# A nanobody against an SH3b domain-containing protein

The target is an SH3b domain-containing protein from Actinomycetes, possibly just one domain of it. The binding site combines an alanine-rich stretch with a surface of strands bearing tryptophan, methionine and glutamate.

Target sequence: MNTKRTAVTTAAVLTLLGTLFASPAAAAPPQGDFTATGVKIRSSYHTDSSVRGHGNPGDGYTWMGGQSNAEAVHCPDGSVKDHWTYVHNNRTGVEGYVSDCFIREF

Starting nanobody: QLQLVESGGGLVQAGGSMRLSCAASGFTRIYWMGWHRQAPGKQRELVAKILDDSTRFDDSVKGRFTISRDNTKNTVYLQMNSLKVEDTAVYYCAALEYVSGKYSVYWGQGTQVTVSS

Co-folded model of the target and the binder:
């Protein structure tokens, strides 16, 4: 029985004599996506920090926390944001900080 | 055996408070833990999640709910204040685990929260 395969996200409880189990593992669904091509994924929450890789629309990301009151970034829509999200790019596996200007959380 | 064990649900009057707990056991590395909820006829939606000092809340619960985590017990808590009838749902504990280069989400069995007017 392959109980470790990606499966239905609803509970699949294996109950043996009153024992409860967590649902079978499923691939993490994307928690957001990149809103532009070539979004820089950086080593820190500063625009002068090194670039570890990039995100593109359709890559999707997993939320890994963030930093409030960080370097402010002027967004393409004219707003200014000072929050950076630490992401795991679901297509490439690259992890790092992205300004909230360039992501959309689902 | 991997387990997420929820407790604390039940019936509460609108305006009241309730605290949910979820203990995780058997996990190798848990990144975030959190809570989702599913009201009748609706899709499961995020309520809150926590990783270290980072938290994220759905807008509908900001200012009313708080989340905390005891990493030594791998236990997450949801404090729900100023409850509304609209908060009635099954509340599911969730945990993100990293094993063998892969992130996976695990779910608890859910606990019913019913808010009466």
């Amino acid at each position: 029985m392959n109980t470790k395969r990606t499966a239905v996200t609803t509970a699949a409880v294996l109950t043996l004599l009153g024992t409860l189990f967590a649902s079978p593992a499923a691939a993490a669904p994307p928690q957001g996506d990149f809103t532009a091509t070539g979004v820089k994924i950086r080593s820190s929450y500063h625009t002068d920090s090194s670039v570890r890789g990039h995100g593109n629309p359709g890559d999707g990301y997993t939320w890994m926390g963030g930093q409030s009151n960080a370097e402010a970034v002027h967004c393409p829509d004219g707003s200014v944001k000072d929050h950076w999200t630490y992401v795991h790019n679901n297509r490439t596996g690259v992890e790092g900080y992205v300004s909230d200007c360039f992501i959309r959380e689902f | 055996q991997l387990q997420l064990v929820e407790s604390g649900g039940g019936l509460v009057q609108a305006g009241g408070s309730m605290r949910l707990s979820c203990a995780a056991s058997g996990f190798t590395r848990i990144y975030w833990m959190g809570w989702h909820r599913q009201a009748p006829g609706k899709q499961r939606e995020l309520v809150a999640k926590i990783l270290d000092d980072s938290t994220r809340f759905d807008d509908s619960v900001k200012g009313r709910f708080t989340i905390s985590r005891d990493n030594t017990k791998n236990t997450v808590y949801l404090q729900m204040n100023s409850l509304k009838v609209e908060d009635t749902a099954v509340y599911y504990c969730a945990a993100l685990e990293y094993v063998s280069g892969k992130y996976s989400v695990y779910w608890g069995q859910g606990t019913q929260v019913t808010v009466s007017s």

All structures and outcomes here are computed, and none has been tested experimentally. Numbering runs sequentially along each chain, without an antibody scheme. Each candidate edits the running best binder and is compared with it.

## CDR1 and CDR2 against the target's strands

What does L to W at position 51 do to affinity?

Prediction: It reduces affinity sharply. Binder L51 rests against target W63 and M64, whereas the variant has no reliable pose. The larger indole probably does not fit there.

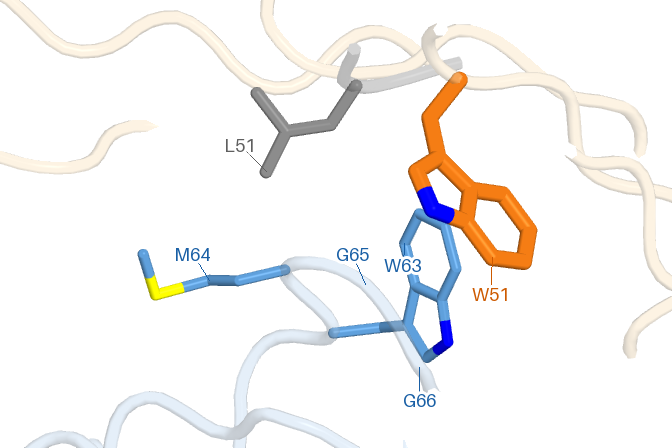
L to W at position 51, with the old side chain in gray, the new in orange, and target W63 through G66 in blue. In every panel, a dashed line is a polar contact in that particular model; the text counts only contacts that most of the models share.

Does R to Y at position 56 enhance binding?

Prediction: No, it reduces binding. Binder R56 lies against target W63 and forms a salt bridge with target E105. The variant's placement is uncertain, but neutral tyrosine cannot keep that charge pairing, which may explain the loss.

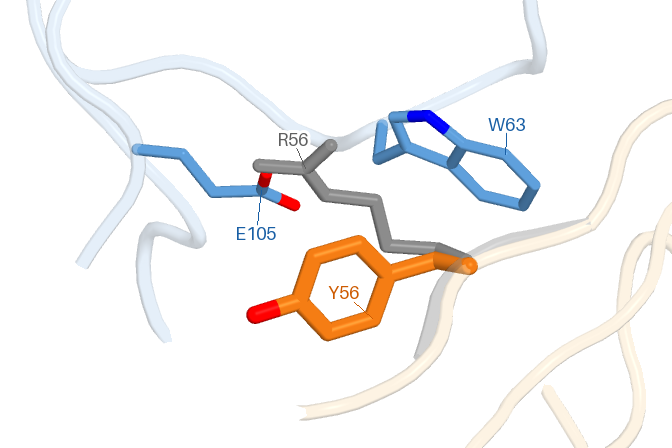
R to Y at position 56, overlaid on the earlier pose beside target W63 and E105.

What consequence does R to E at position 56 have?

Prediction: Binding becomes much weaker, and no dependable pose emerges. A negative charge replaces the positive one facing target E105, so attraction presumably turns into repulsion.

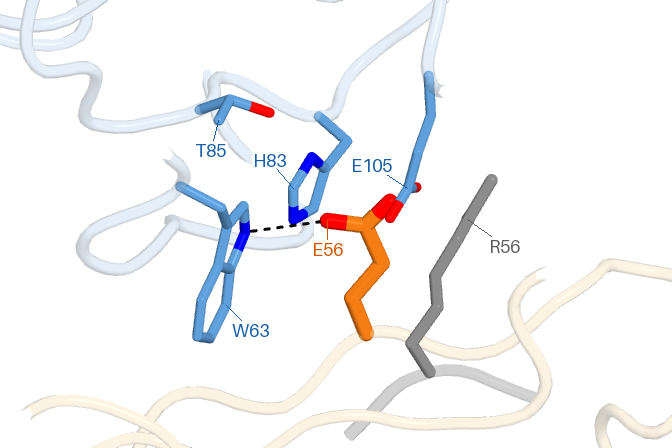
R to E at position 56, with target W63, H83, T85 and E105.

Would R to Y at position 56 with Y to T at position 106 mature affinity?

Prediction: No, affinity erodes severely. The binder gives up both the arginine paired with target E105 and the CDR3 ring touching target A25. Without a trustworthy pose, the new contacts are unknown.

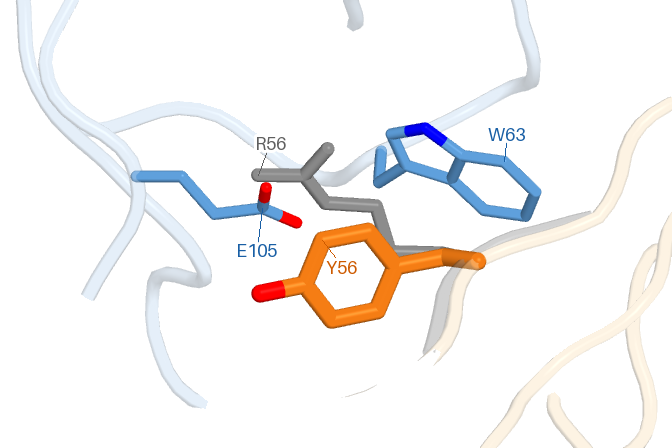
R to Y at position 56, superimposed on the earlier pose near target W63 and E105.

Does L to Y at position 51 with S to H at position 54 strengthen binding?

Prediction: No, binding gets far weaker. Binder S54 sits against target W63 and G65 and hydrogen-bonds to the target backbone at G66. Two added rings may crowd this strand, although the variant cannot be placed reliably.

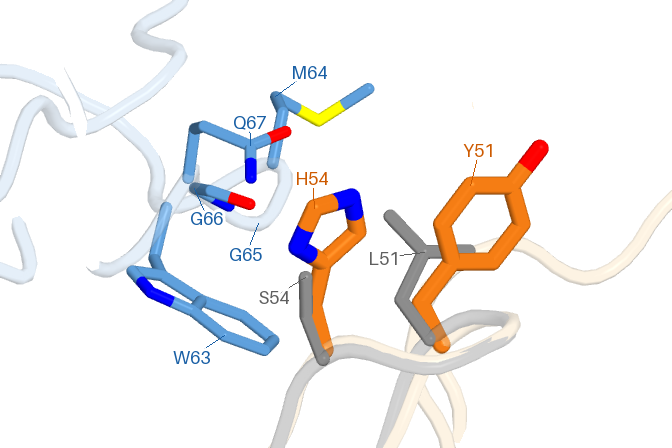
L to Y at position 51 and S to H at position 54, overlaid on the earlier pose along target W63 through Q67.

Should W to L at position 32 and L to G at position 51 enter an affinity-maturation round?

Prediction: No, they seem to undermine binding badly, leaving the pose unresolved. Binder W32 touches target Q31 and, like binder L51, target W63. Shrinking both probably removes much of the hydrophobic cover around that tryptophan.

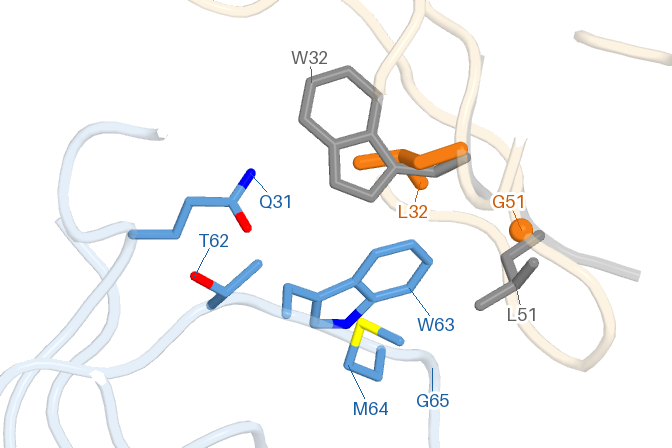
W to L at position 32 and L to G at position 51, set on the earlier pose near target Q31, W63 and M64.

What do Y to W at position 31 and S to A at position 54 do to affinity?

Prediction: They reduce it, and the pose is uncertain. The binder ring touching target M64 grows, while the hydroxyl bonded to target G66 disappears. Either edit could be responsible.

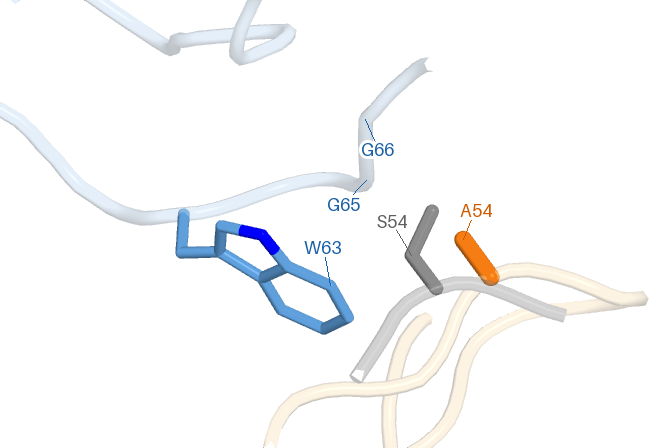
S to A at position 54, with target W63, G65 and G66.

Does S to I at position 54 with Y to I at position 106 enhance binding?

Prediction: No, it greatly reduces binding. Isoleucine can supply neither serine's hydrogen bond to target G66 nor tyrosine's flat face against target A25. No convincing pose helps to separate these effects.

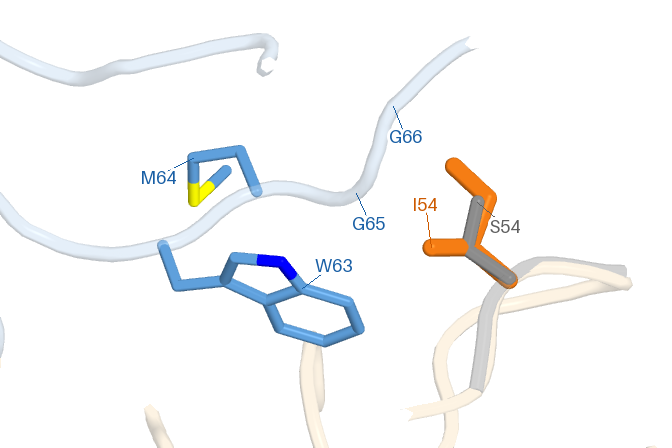
S to I at position 54, overlaid on the earlier pose beside target W63 through G66.

What consequence do K to R at position 49 and R to I at position 56 have?

Prediction: Binding becomes much weaker, with no settled pose. Binder K49 and R56 both touch target W63 and form salt bridges with target E105. Arginine at 49 apparently cannot make up for losing it at 56. The starting design remains the running best.

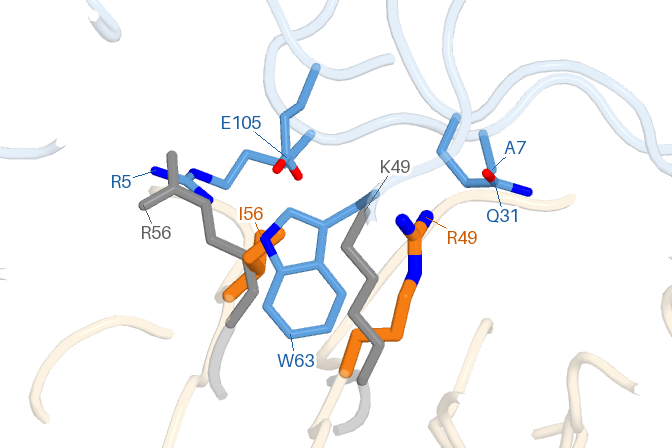
K to R at position 49 and R to I at position 56, with target Q31, W63 and E105.

## CDR3 along the alanine-rich stretch

Would S to E at position 104 with V to L at position 105 mature affinity?

Prediction: No, affinity stays about flat, so neither edit is kept. Binder S104 has no steady contact, and glutamate only grazes target A26 and A28. Leucine retains valine's contact with target A28, reaches target P29 and adds a backbone hydrogen bond with target A26. These extra contacts bring no evident net benefit.

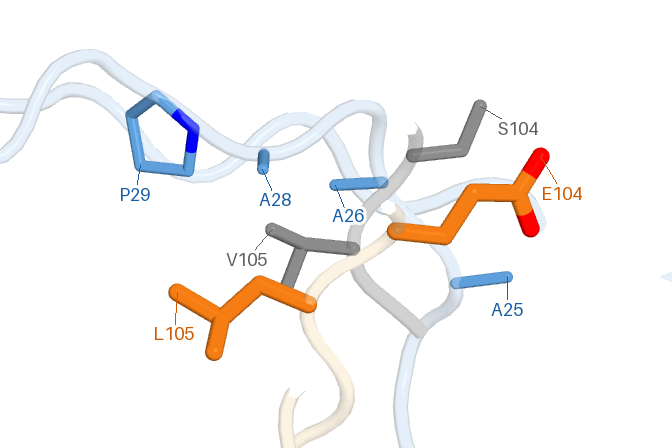
S to E at position 104 and V to L at position 105, with target A25, A26, A28 and P29.

Does Y to F at position 103 with V to L at position 105 strengthen binding?

Prediction: Yes, and this candidate becomes the running best. Binder F103 loses tyrosine's hydrogen bond to target E95 but still touches target M64 and H88, adding contact with target T62 and a backbone hydrogen bond with target A28. Binder L105 again bonds to the backbone of target A26. The ring may settle better without its hydroxyl, though the credit belongs to the pair.

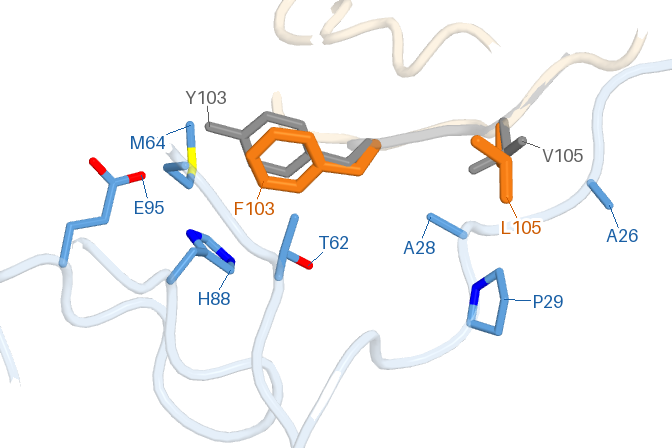
Y to F at position 103 and V to L at position 105, with target A26, A28, T62, M64, H88 and E95.

Should L to G at position 51 and L to V at position 105 enter an affinity-maturation round?

Prediction: No, they seem to undermine binding severely, and the pose becomes unreliable. Glycine leaves no side chain against target W63 and M64, while valine restores the shorter residue beside target A28. Earlier results make position 51 the likelier cause, without isolating it.

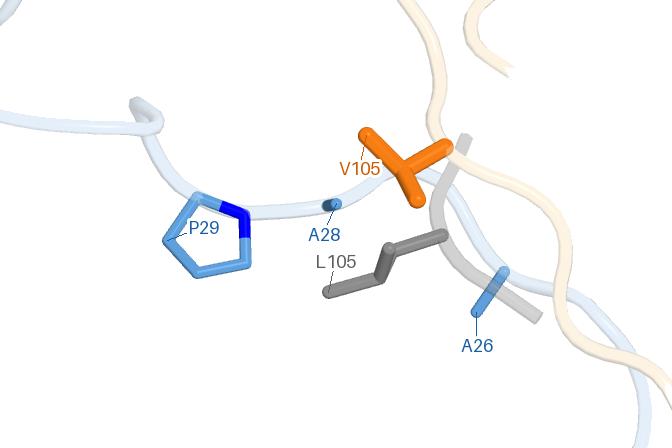
L to V at position 105, with target A26, A28 and P29.

What do S to F at position 104 and Y to I at position 106 do to affinity?

Prediction: They raise it, and both join the running best. Where serine made only glancing contact, binder F104 lies across target A25, A26 and A27, a plausible nonpolar match. Binder residue 106 trades target A25 for target R5. The pose shifts, costing the hydrogen bonds from binder L105 to target A26 and from binder Q109 to target L20.

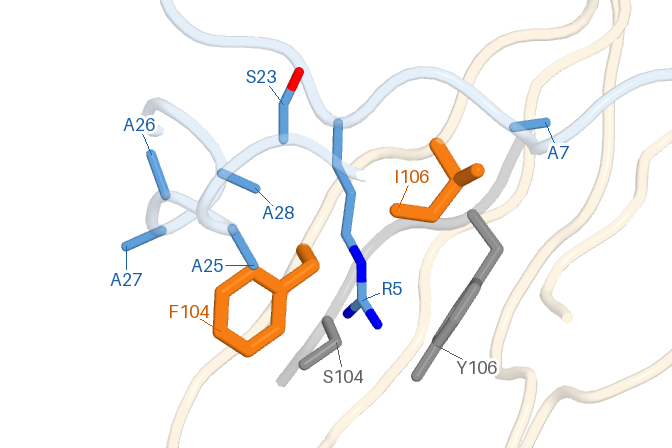
S to F at position 104 and Y to I at position 106, with target R5 and A25 through A28.

Does I to T at position 50 with F to Y at position 103 enhance binding?

Prediction: No, it reduces binding. Binder residue 50 only brushes target W63 in either form. Tyrosine regains the bond to target E95 but loses contact with target T62. Elsewhere, binder L105 reaches target P29, and binder W32 loses a hydrogen bond to target Q31. This fits a preference for phenylalanine, although threonine may contribute.

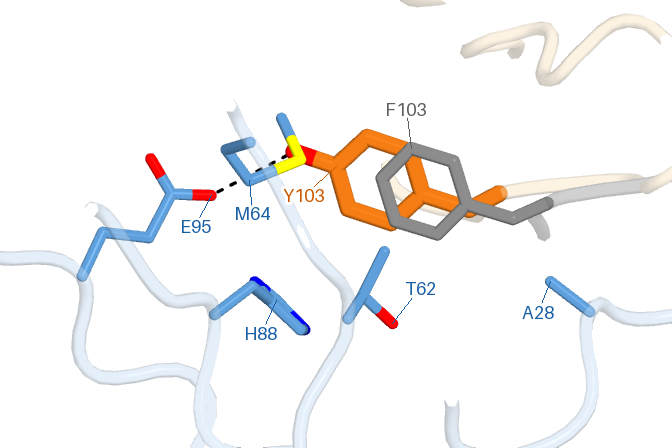
F to Y at position 103, with target A28, T62, M64, H88 and E95.

## Across the CDR2 and CDR3 contacts

What consequence does S to Y at position 54 have?

Prediction: Binding becomes much weaker. Tyrosine touches target W63, G65 and G66 but lacks serine's hydrogen bond to that backbone. The pose moves, and the bond between binder W32 and target Q31 disappears. A small hydroxyl-bearing side chain appears to suit the backbone left exposed by the glycines.

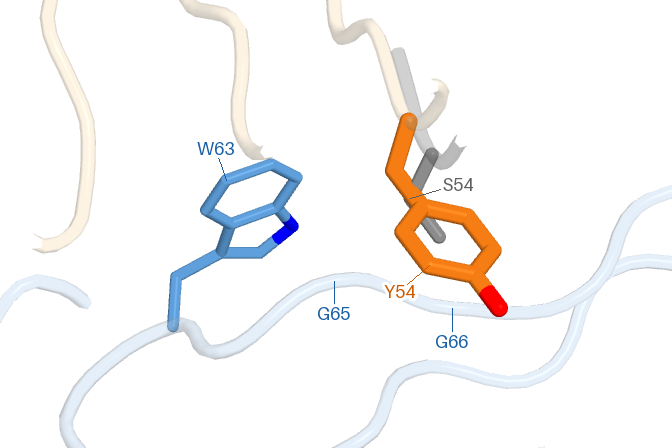
S to Y at position 54, with target W63, G65 and G66.

Would I to Y at position 106 mature affinity?

Prediction: No, affinity stays about flat, and isoleucine is retained. The pose shifts as the side chain returns from target R5 to target A25. Since this reversal matters little, the earlier paired gain probably comes from position 104.

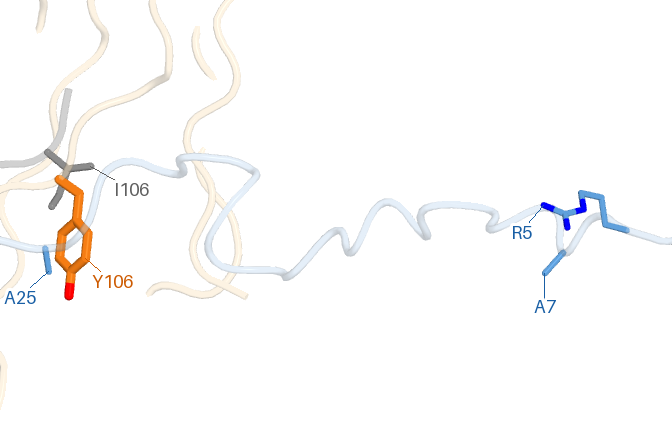
I to Y at position 106, with target R5, A7 and A25.

Does F to L at position 104 strengthen binding?

Prediction: Yes, and this candidate becomes the running best. Leucine only skims target A26 through A28, giving up the ring's closer packing. As the pose shifts, however, binder L105 and W107 gain backbone hydrogen bonds with target A26 and P24 respectively, and binder I106 meets target A25. The smaller hydrophobic residue may let the backbones pair more closely.

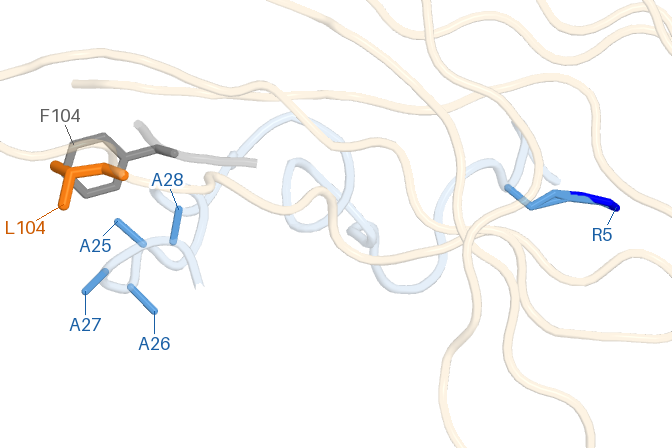
F to L at position 104, with target R5 and A25 through A28.

Should R to T at position 56 enter an affinity-maturation round?

Prediction: No, it seems to undermine binding severely. In the running best, binder R56 lies on target W63 and forms salt bridges with target D100 and E105. The variant has no dependable pose, plausibly because threonine lacks both the reach and the charge.

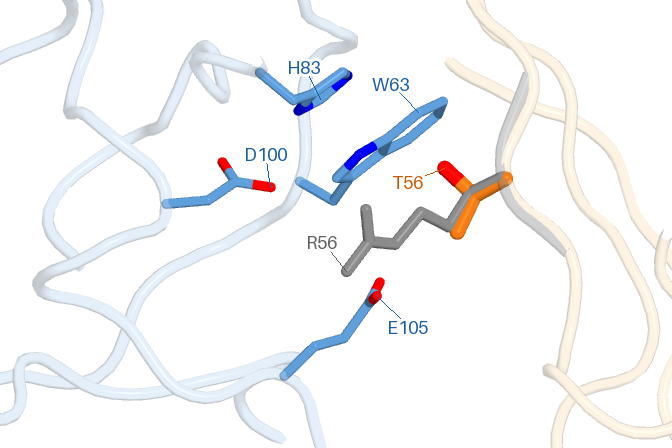
R to T at position 56, overlaid on the earlier pose near target W63, H83, D100 and E105.

## The whole interface

The best design overall differs from the start by carrying F103, L104, L105 and I106. It is predicted to bind far better, with moderate confidence in the modelled interface.

Final nanobody: QLQLVESGGGLVQAGGSMRLSCAASGFTRIYWMGWHRQAPGKQRELVAKILDDSTRFDDSVKGRFTISRDNTKNTVYLQMNSLKVEDTAVYYCAALEYVSGKFLLIWGQGTQVTVSS

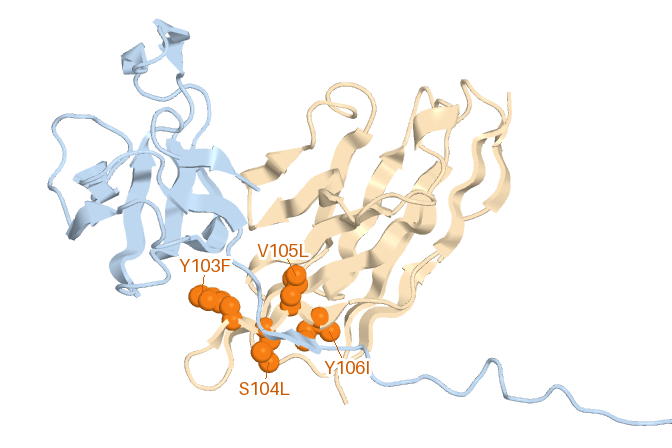
The final complex, with the target in pale blue, the binder in pale orange and side chains that differ from the start as orange spheres.

The predictions favor a binder that surrounds target W63 and M64 with its own Y31, W32 and L51, and meets target E105 with positively charged K49 and R56. Single edits give the clearest support to binder L51 for its fit, S54 for its small size and hydrogen bond, and R56 for its length and charge.

In CDR3, they favor phenylalanine at 103 against target T62, M64 and H88, and leucine at 104, with the neighbouring backbone paired along the alanine-rich stretch. Binder L105 fits this arrangement but is never tested alone, and position 106 accepts isoleucine or tyrosine. The edits they disfavor are bulky rings at 51 or 54, stripping away the hydrophobic cover of target W63, and neutral or acidic replacements for binder R56.